# Minibinder against an Hpt domain: mutation notes

The binder covers a helical face of the target. Its greasy middle is formed by the target's Met16, Val20, Val24, Met27, Leu28, Ala65 and Phe69, and its polar rim by the target's Arg15, Asp19, Ser31, Glu35, Ser64 and Ser68. The target is an Hpt domain-containing protein from Kordiimonas; Hpt domains relay phosphoryl groups in bacterial signalling.

Target sequence: MGDTYPVFDESVFERMKSDVGDDVALMLLGSLQGEIGKGAVALRQHFIAQDYHMLENQAHALKSAVRSFGAMKLGEACLELEMAGKENRSWSELEQLLNDFESVSDETLSALKQ

The binder is a 72-residue minibinder. Helix 1 and helix 2 both lie on this face, and the loop between them reaches the target's Met27 and Ser31.

Starting binder sequence: MSEREEEEEELRRRKQHLERLRDLRDFFRYQRENGFFEGFDPEELDEFEEKLEEVVERIEREVEELAERLRQ

Here is the predicted structure of the unmutated complex.
Amino acid sequence: MGDTYPVFDESVFERMKSDVGDDVALMLLGSLQGEIGKGAVALRQHFIAQDYHMLENQAHALKSAVRSFGAMKLGEACLELEMAGKENRSWSELEQLLNDFESVSDETLSALKQ
Amino acid sequence: MSEREEEEEELRRRKQHLERLRDLRDFFRYQRENGFFEGFDPEELDEFEEKLEEVVERIEREVEELAERLRQ
């Protein structure tokens, strides 16, 4: 597969800082870190409830947010969860995707701090 | 690379940048709607949103101007 997406594309975030100023960009980055945490919890809850629709919607929203900051690998993990939910794939497959998402989420949060 | 080819690549880069800025604007609005910035001065948040919109509109105009030049 062509999964060469970076955990964090710094050029995207540097461009954002140039556009809106460092203070605003850092405030929004803090907001994103919170959203990733809350989004991960929500995704796990929707998986436990076996709610395809809510899982799809949460993954879709998180995908857009993380991509706008350059978190491309997490964006891809979100896309995979979104599509799996939309296609009503097996809950065994969804658990694997969610475990992968949670791993990439931790990796992403570590990269955003640095 | 020719001057025209450089401008076509620049147009592509500016379009990608514009899409990211629009997503950022939407994310900021979403976070405001969900109370994430509740401890902040509402007037300061209004100013940030206005600045972000102005940046988006400026880049939209730059993209259109370059696209128009390349069509001639």
């Amino acid at each position: 597969m062509g999964d060469t997406y970076p955990v964090f594309d710094e050029s995207v975030f540097e461009r954002m800082k140039s556009d809106v100023g460092d203070d605003v960009a850092l405030m929004l980055l803090g907001s994103l870190q919170g959203e990733i945490g809350k989004g991960a919890v929500a995704l796990r809850q929707h998986f436990i409830a076996q709610d395809y629709h809510m899982l799809e919607n949460q993954a879709h929203a998180l995908k857009s947010a993380v991509r706008s900051f350059g978190a491309m690998k997490l964006g891809e993990a979100c896309l995979e969860l979104e599509m799996a939910g939309k296609e009503n794939r097996s809950w065994s497959e969804l658990e694997q995707l969610l475990n992968d998402f949670e791993s990439v989420s931790d990796e992403t949060l570590s990269a955003l701090k640095q | 690379m020719s001057e025209r080819e450089e401008e076509e690549e620049e147009l592509r880069r500016r379009k990608q940048h514009l899409e990211r800025l629009r997503d950022l604007r939407d994310f900021f609005r979403y976070q405001r709607e969900n109370g994430f910035f509740e401890g902040f001065d509402p007037e300061e948040l209004d100013e940030f949103e206005e600045k972000l919109e102005e940046v988006v509109e400026r880049i939209e105009r730059e993209v259109e101007e370059l696209a128009e030049r390349l069509r001639q």

All structures and binding effects here are computed, and none has been tested at the bench. Each mutant was compared with the reference, the best design up to that point.

## 1. L21V + F48I

For this binder, L21V + F48I was predicted to help binding, by a large margin, and the mutant became the reference. Leu21 in helix 1 had rested on the target's Asp19, and Val21 only grazed it. In helix 2, Ile48 kept both of Phe48's partners, the target's Val24 and Met27. Ile is greasy like Phe but smaller, which may have suited this patch. The contacts alone don't account for so large a gain.

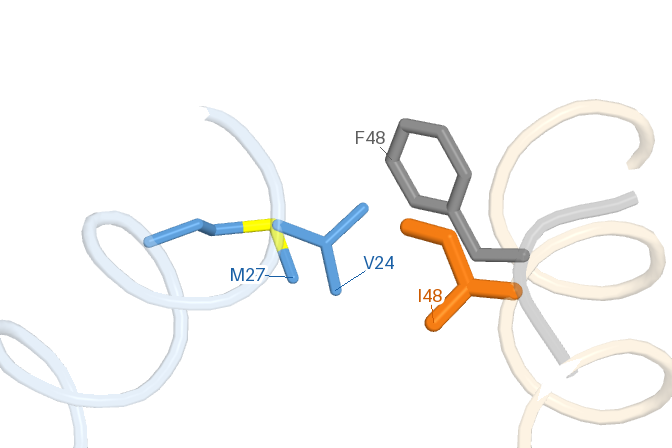
Close-up of F48I with the target's Val24 and Met27 in blue, the old side chain in gray and the new one in orange. Only one of the repeated predictions is pictured each time, with dashes for its possible hydrogen bonds; some don't hold up in repeat predictions, and the text doesn't count them.

## 2. R20Q + L24I

R20Q + L24I was worth a look, because it wasn't predicted to move binding to the target; the reference stayed. Both positions are in helix 1. Arg20 had lain against the target's Val12 and Ser68. Gln20 kept Ser68 and added side-chain H-bonds to the backbone of both residues. Leu24 had touched the target's Met16, Leu28 and Phe69, and Ile24 held only Met16. Lys51 also gained an H-bond to the backbone of the target's Val20. The polar gains probably offset the greasy losses.

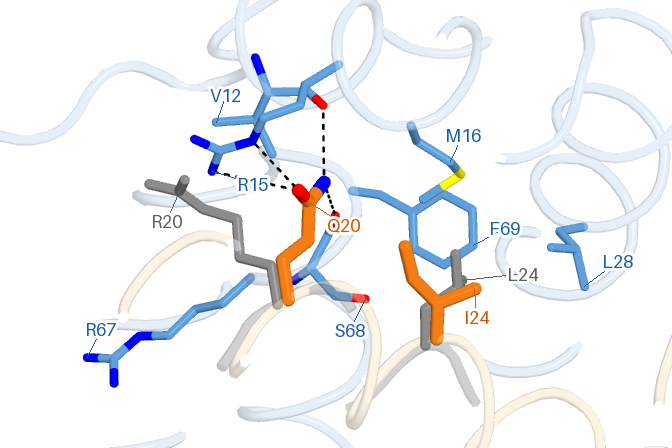
Close-up of R20Q and L24I with the target's Val12, Arg15, Met16, Leu28, Arg67, Ser68 and Phe69.

## 3. H17S + R20N + L24A + F40Y

H17S + R20N + L24A + F40Y likely made the binder, relative to the reference, a tighter binder in the model, and it became the new reference. In helix 1, Ser17 kept His17's H-bonds to the target's Arg15 and Asp19, Asn20 kept Ser68 but not Val12, and Ala24 kept Met16 and Phe69 but not Leu28. In the loop, Tyr40 stayed on Met27. Elsewhere, Val21 settled on the target's Asp19 and Val20, and Lys51 H-bonded to the backbone of Val20, while Arg58 lost a salt bridge with Asp19. The smaller side chains may have let the helices sit closer, but the four mutations can't be separated.

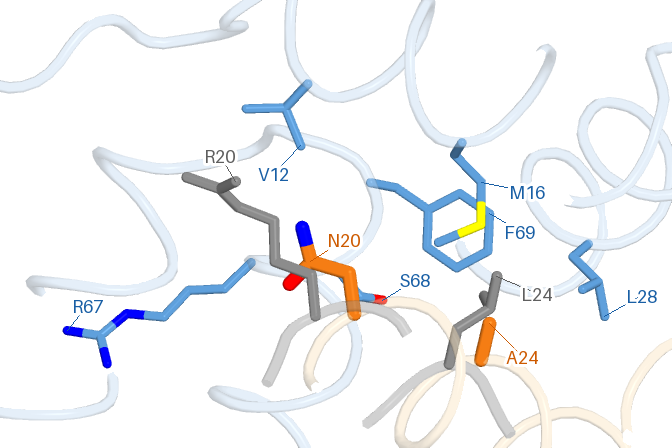
Close-up of L24A and R20N with the target's Val12, Met16, Leu28, Arg67, Ser68 and Phe69.

## 4. S17K + A24F + Q31S + L45W

The S17K + A24F + Q31S + L45W variant's predicted binding to the target fell far below that of the reference, which stayed. The model no longer placed the binder with confidence, so there were no new contacts to read. In the reference, Ser17 H-bonded to the target's Arg15 and Asp19, Ala24 sat on Met16 and Phe69, Gln31 H-bonded to Ser31, and Leu45 came only near Met27. Lys17 would put a positive charge beside the target's Arg15, a plausible part of the loss, though no single mutation can be blamed.

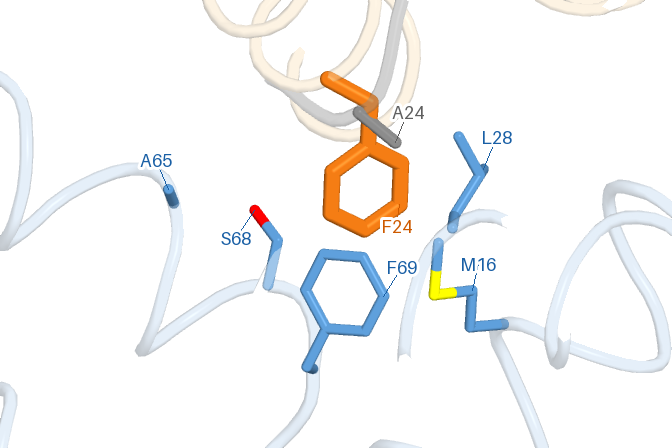
Close-up of A24F with the target's Met16, Leu28, Ala65, Ser68 and Phe69.

## 5. I48M + K51F + V55T + R58Y

For this binder, I48M + K51F + V55T + R58Y was predicted to hinder binding severely, and the reference stayed. All four positions are in helix 2. Met48 kept the target's Met27 but lost Val24. Phe51 lay on Val20 and Val24, Thr55 nearly lost Asp19, and Tyr58 touched nothing steadily. In helix 1, Ala24 came away from Met16 and Phe69, although Phe27 gained Leu28 and Phe69. Phe51 can't replace the side-chain H-bond that Lys51 made to the backbone of Val20, which may have contributed.

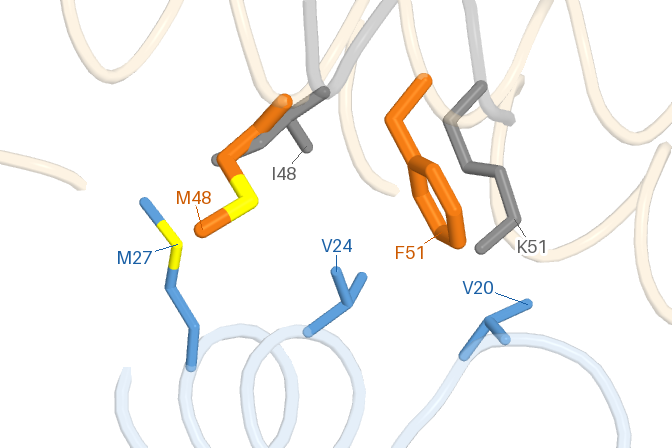
Close-up of K51F and I48M with the target's Val20, Val24 and Met27.

## 6. D23K + I48R

D23K + I48R was worth a look, because it was predicted to impair binding to the target greatly; the reference stayed. The binder's Asp23, in helix 1, had only brushed the target's Ser64 and Ser68, and Lys23 had no steady contact. In helix 2, Arg48 formed a salt bridge with the target's own Asp23 and kept Met27, but lost Val24. Ala24 again lost Met16 and Phe69. A charged side chain probably fits poorly in Ile48's greasy spot, and the salt bridge didn't make up for it.

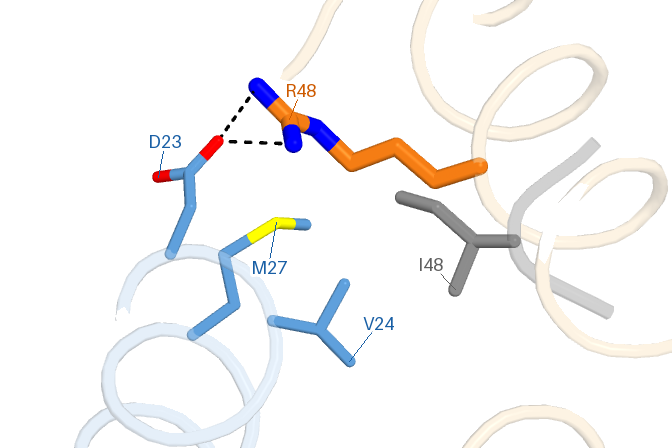
Close-up of I48R with the target's Asp23, Val24 and Met27.

## 7. A24P + F28Y

A24P + F28Y likely made the binder, relative to the reference, a much looser binder by the model's estimate, and the reference stayed. No trustworthy placement came back. Both positions are in helix 1, where Ala24 had met the target's Met16 and Phe69, and Phe28 had met Leu28. Proline tends to break or kink a helix, so A24P is the likelier cause, but F28Y wasn't tried alone.

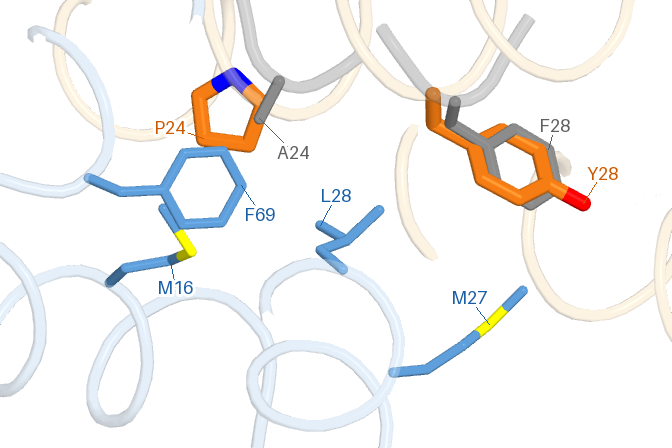
Close-up of A24P and F28Y with the target's Met16, Met27, Leu28 and Phe69.

## 8. F27N + L45Q + L52Q

The F27N + L45Q + L52Q variant's predicted binding to the target was far weaker than the reference's, and the reference stayed. Again the model gave no reliable pose. Phe27, in helix 1, had filled the space between the target's Ser31, Leu32, Glu35 and Ala65. In helix 2, Leu52 had rested on Val20, while Leu45 was only close to Met27. Three greasy side chains became polar at once, which probably cost the interface much of its hydrophobic contact.

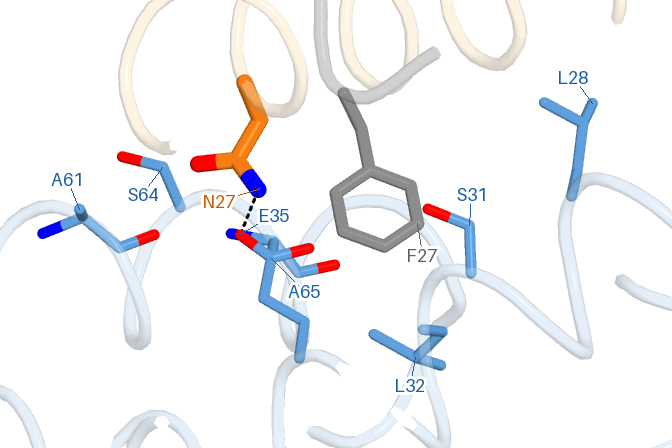
Close-up of F27N with the target's Leu28, Ser31, Leu32, Glu35, Ala61, Ser64 and Ala65.

## 9. R14N + F36A + D41S

For this binder, R14N + F36A + D41S was predicted to help binding, and the mutant became the reference. Arg14, in helix 1, had faced the like charge of the target's Arg15; Asn14 H-bonded to it instead. In the loop, Ala36 gave up most of Phe36's contact with Ser31, and position 41 touched nothing before or after. Phe28 gained Met27, while Ser17 lost its H-bond to Asp19 and kept the one to Arg15. Relief of the charge repulsion is the simplest explanation, though the three mutations came together.

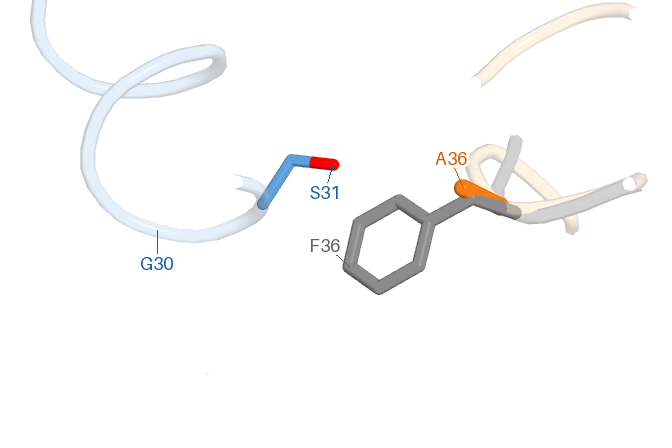
Close-up of F36A with the target's Gly30 and Ser31.

## 10. F27I + L52Q

F27I + L52Q was worth a look, because it was predicted to impair binding to the target drastically; the reference stayed. The binder had no dependable pose. Phe27 had touched the target's Ser31, Leu32, Glu35 and Ala65, and Leu52 had touched Val20. Ile27 is greasy but smaller than Phe and not aromatic, so it may have filled the site less well. L52Q could equally have done the damage.

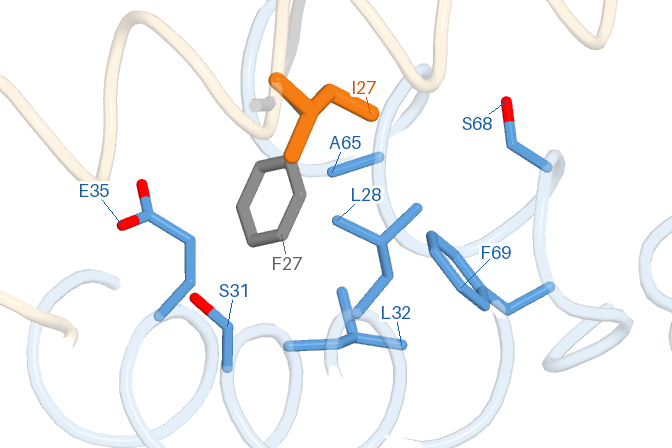
Close-up of F27I with the target's Leu28, Ser31, Leu32, Glu35, Ala65, Ser68 and Phe69.

## 11. S17H + F37L

S17H + F37L likely made the binder, relative to the reference, a looser binder in the prediction, and the reference stayed. In helix 1, His17 still lay against the target's Arg15 but exchanged its H-bond there for one to Asp19. In the loop, Leu37 kept only faint contact with Met27 and Ser31, both of which Phe37 had covered. Val21 lost Asp19 and Val20, while Arg58 regained its salt bridge with Asp19. The smaller Leu37 probably left part of the Met27 surface uncovered.

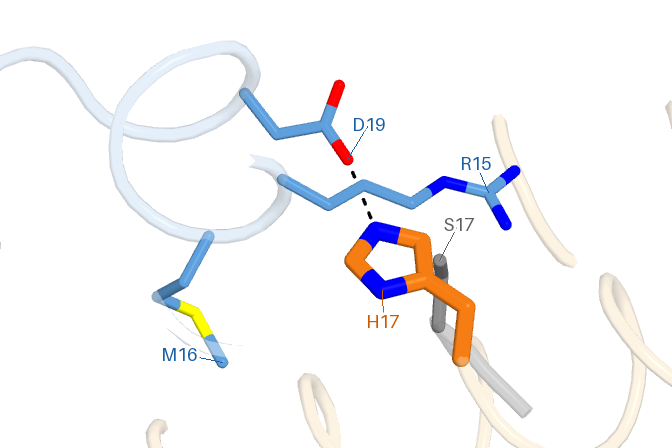
Close-up of S17H with the target's Arg15, Met16 and Asp19.

## 12. F27Y + V55F

The F27Y + V55F variant's predicted binding to the target came out far behind the reference's, and the reference stayed. In helix 1, Tyr27 lost Ser31 but kept Leu32, Glu35 and Ala65, and added Leu28, Phe69 and an H-bond to Glu35. In helix 2, Phe55 kept Val20 and lost Asp19. Asn14 and Ser17 both lost their H-bonds to Arg15. Phe55 may simply be too large for Val55's place, but the contacts don't explain so steep a drop.

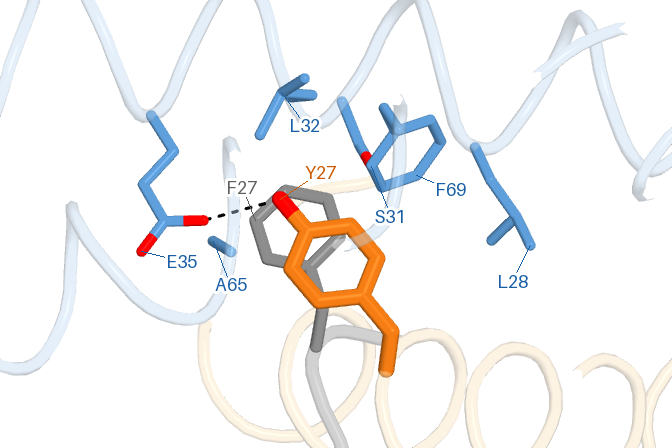
Close-up of F27Y with the target's Leu28, Ser31, Leu32, Glu35, Ala65 and Phe69.

## 13. F37G + L52S

For this binder, F37G + L52S was predicted to hinder binding badly, and the reference stayed. The model couldn't settle on a pose. Phe37, in the loop, had covered the target's Met27 and Ser31, and Leu52, in helix 2, had rested on Val20. Gly has no side chain and Ser is small and polar, so both greasy contacts were probably lost.

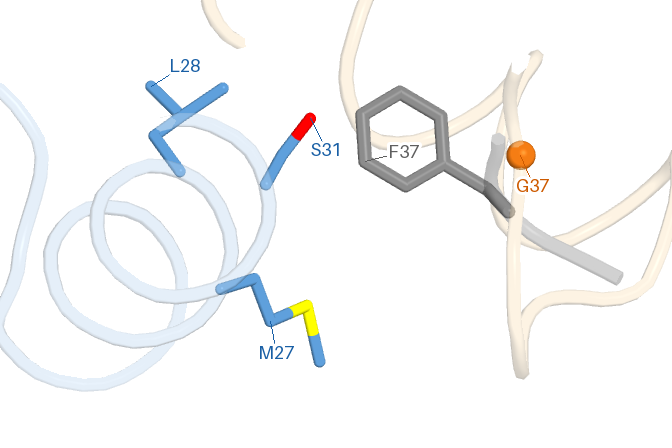
Close-up of F37G with the target's Met27, Leu28 and Ser31.

## 14. A24W + F27K

A24W + F27K was worth a look, because it was predicted to impair binding to the target heavily; the reference stayed. Both positions are in helix 1. Trp24 reached the target's Met16, Val20 and Leu28 but lost Phe69. Lys27 retained only a trace of contact with Ala65. The H-bonds from Asn14 to Arg15 and from Lys51 to the backbone of Val20 also went. A charged Lys is probably a poor substitute for Phe in this greasy site, and Trp24's new contacts didn't compensate.

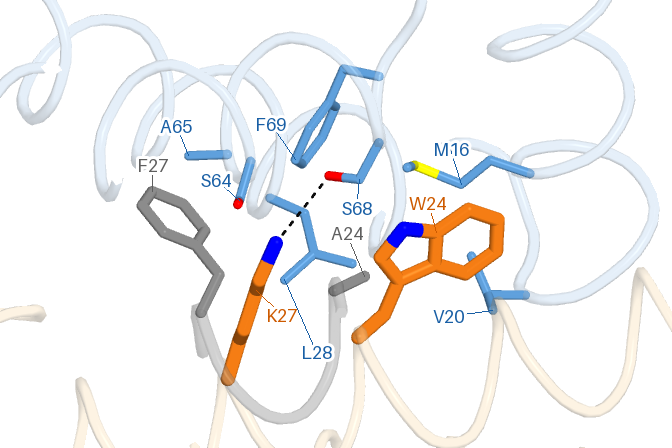
Close-up of A24W and F27K with the target's Met16, Val20, Leu28, Ser64, Ala65, Ser68 and Phe69.

## 15. N20Q + K51N

N20Q + K51N likely made the binder, relative to the reference, a looser binder as modelled, and the reference stayed. In helix 1, Gln20 gained H-bonds to the target's Arg15 and to the backbone of Val12 and Ser68. In helix 2, Asn51 lost the H-bond to the backbone of Val20. Asn14 and Ser17 lost theirs to Arg15, and Ala24 lost Met16. Asn is shorter than Lys and may not reach Val20, while Gln20's gains seem to have come at its neighbours' expense.

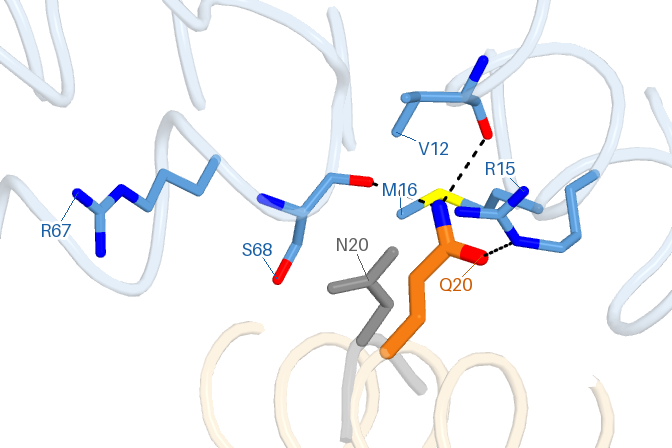
Close-up of N20Q with the target's Val12, Arg15, Met16, Arg67 and Ser68.

## 16. N20A + V21H + Y30N + Y40R

The N20A + V21H + Y30N + Y40R variant's predicted binding to the target trailed the reference's, and the reference stayed. In helix 1, Ala20 still touched Ser68, His21 exchanged Val20 for Met16 and an H-bond to Asp19, and Asn30 lost a slight contact with Glu35. In the loop, Arg40 kept Met27 and added a salt bridge with the target's Asp23. Against that, Asn14 and Lys51 lost their H-bonds, and Val55 lost Val20. Replacing greasy Val21 with polar His may have weakened the Val20 patch, but the contacts give no clear verdict.

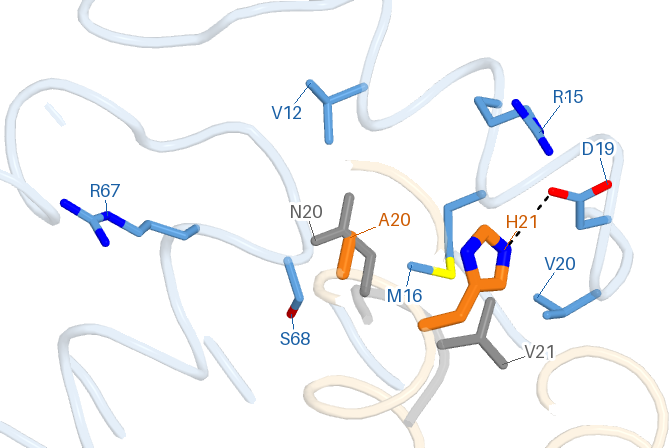
Close-up of V21H and N20A with the target's Val12, Arg15, Met16, Asp19, Val20, Arg67 and Ser68.

## 17. R13K + F27Y + Q31L

For this binder, R13K + F27Y + Q31L was predicted to hinder binding, and the reference stayed. All three positions are in helix 1. Lys13, like Arg13, stayed at the edge of the target's Arg15. Tyr27 added Leu28, Phe69 and H-bonds to the backbone of Ser31 and Leu32. Leu31 still touched Ser31 and Glu35 but lost Gln31's H-bonds to both. Leu can't H-bond through its side chain, which probably hurt at this polar edge.

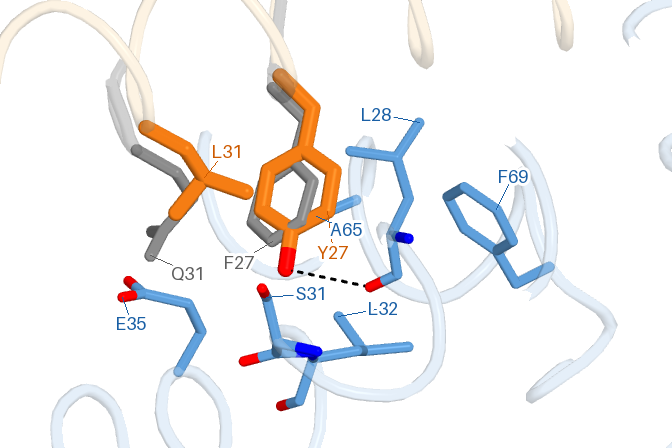
Close-up of F27Y and Q31L with the target's Leu28, Ser31, Leu32, Glu35, Ala65 and Phe69.

## 18. F27Y + F37Y + K51D + V55G

F27Y + F37Y + K51D + V55G was worth a look, because it was predicted to impair binding to the target; the reference stayed. Tyr27, in helix 1, and Tyr37, in the loop, both gained H-bonds to Ser31 and kept most of their other contacts. In helix 2, Asp51 lost the H-bond to the backbone of Val20, and Gly55 lost Val20 and nearly all of Asp19. The losses in helix 2 probably outweighed the new H-bonds.

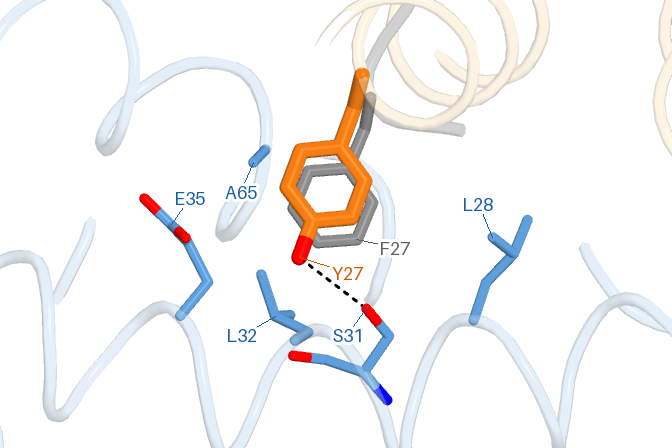
Close-up of F27Y with the target's Leu28, Ser31, Leu32, Glu35 and Ala65.

## The best design

The best design was the R14N + F36A + D41S mutant, which also carried L21V, F48I, H17S, R20N, L24A and F40Y. It was predicted to bind far better than the starting binder.

Final binder sequence: MSEREEEEEELRRNKQSLENVRDARDFFRYQRENGAFEGYSPEELDEIEEKLEEVVERIEREVEELAERLRQ

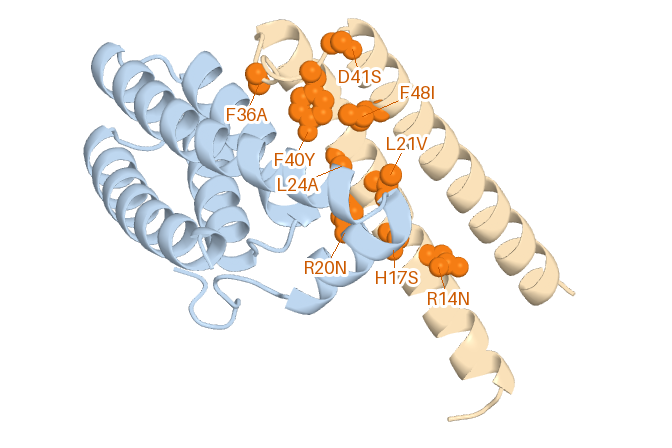
The whole final complex, with the target in pale blue, the binder in pale orange and the side chains that differ from the start as orange spheres.

## What this target wants from a binder

The predictions favor a greasy core with a light polar rim. Phe27 is central: Asn, Ile, Lys and Tyr there all came with losses, though always alongside other mutations. Tyr27 made good contacts and still never came out ahead. Phe37 over the target's Met27 and Ser31, and Leu52 on Val20, look similarly important, with the same caveat.

Position 48 favors a greasy side chain that reaches both Val24 and Met27. Ile did so, while Met and Arg lost Val24. Position 55 favors Val, since Thr, Phe and Gly all appeared in weaker designs. Position 24 favors small Ala. Ile there was neutral against Leu, but Phe, Trp and Pro all came with large losses.

At the rim, the predictions favor small polar residues near the target's Arg15, such as Asn14 and Ser17, and advise against adding positive charge there. Lys51 is best kept for its H-bond to the backbone of Val20, which Phe, Asn and Asp all lost. Gln31 is best kept for its H-bonds to Ser31 and Glu35. Asn20 did well in the best design, and Gln there made more H-bonds without a predicted gain.

The broader lesson is to avoid polar or charged residues in the greasy core, and not to judge a mutant by its new contacts alone. Several gained H-bonds or salt bridges and were still predicted to bind less well.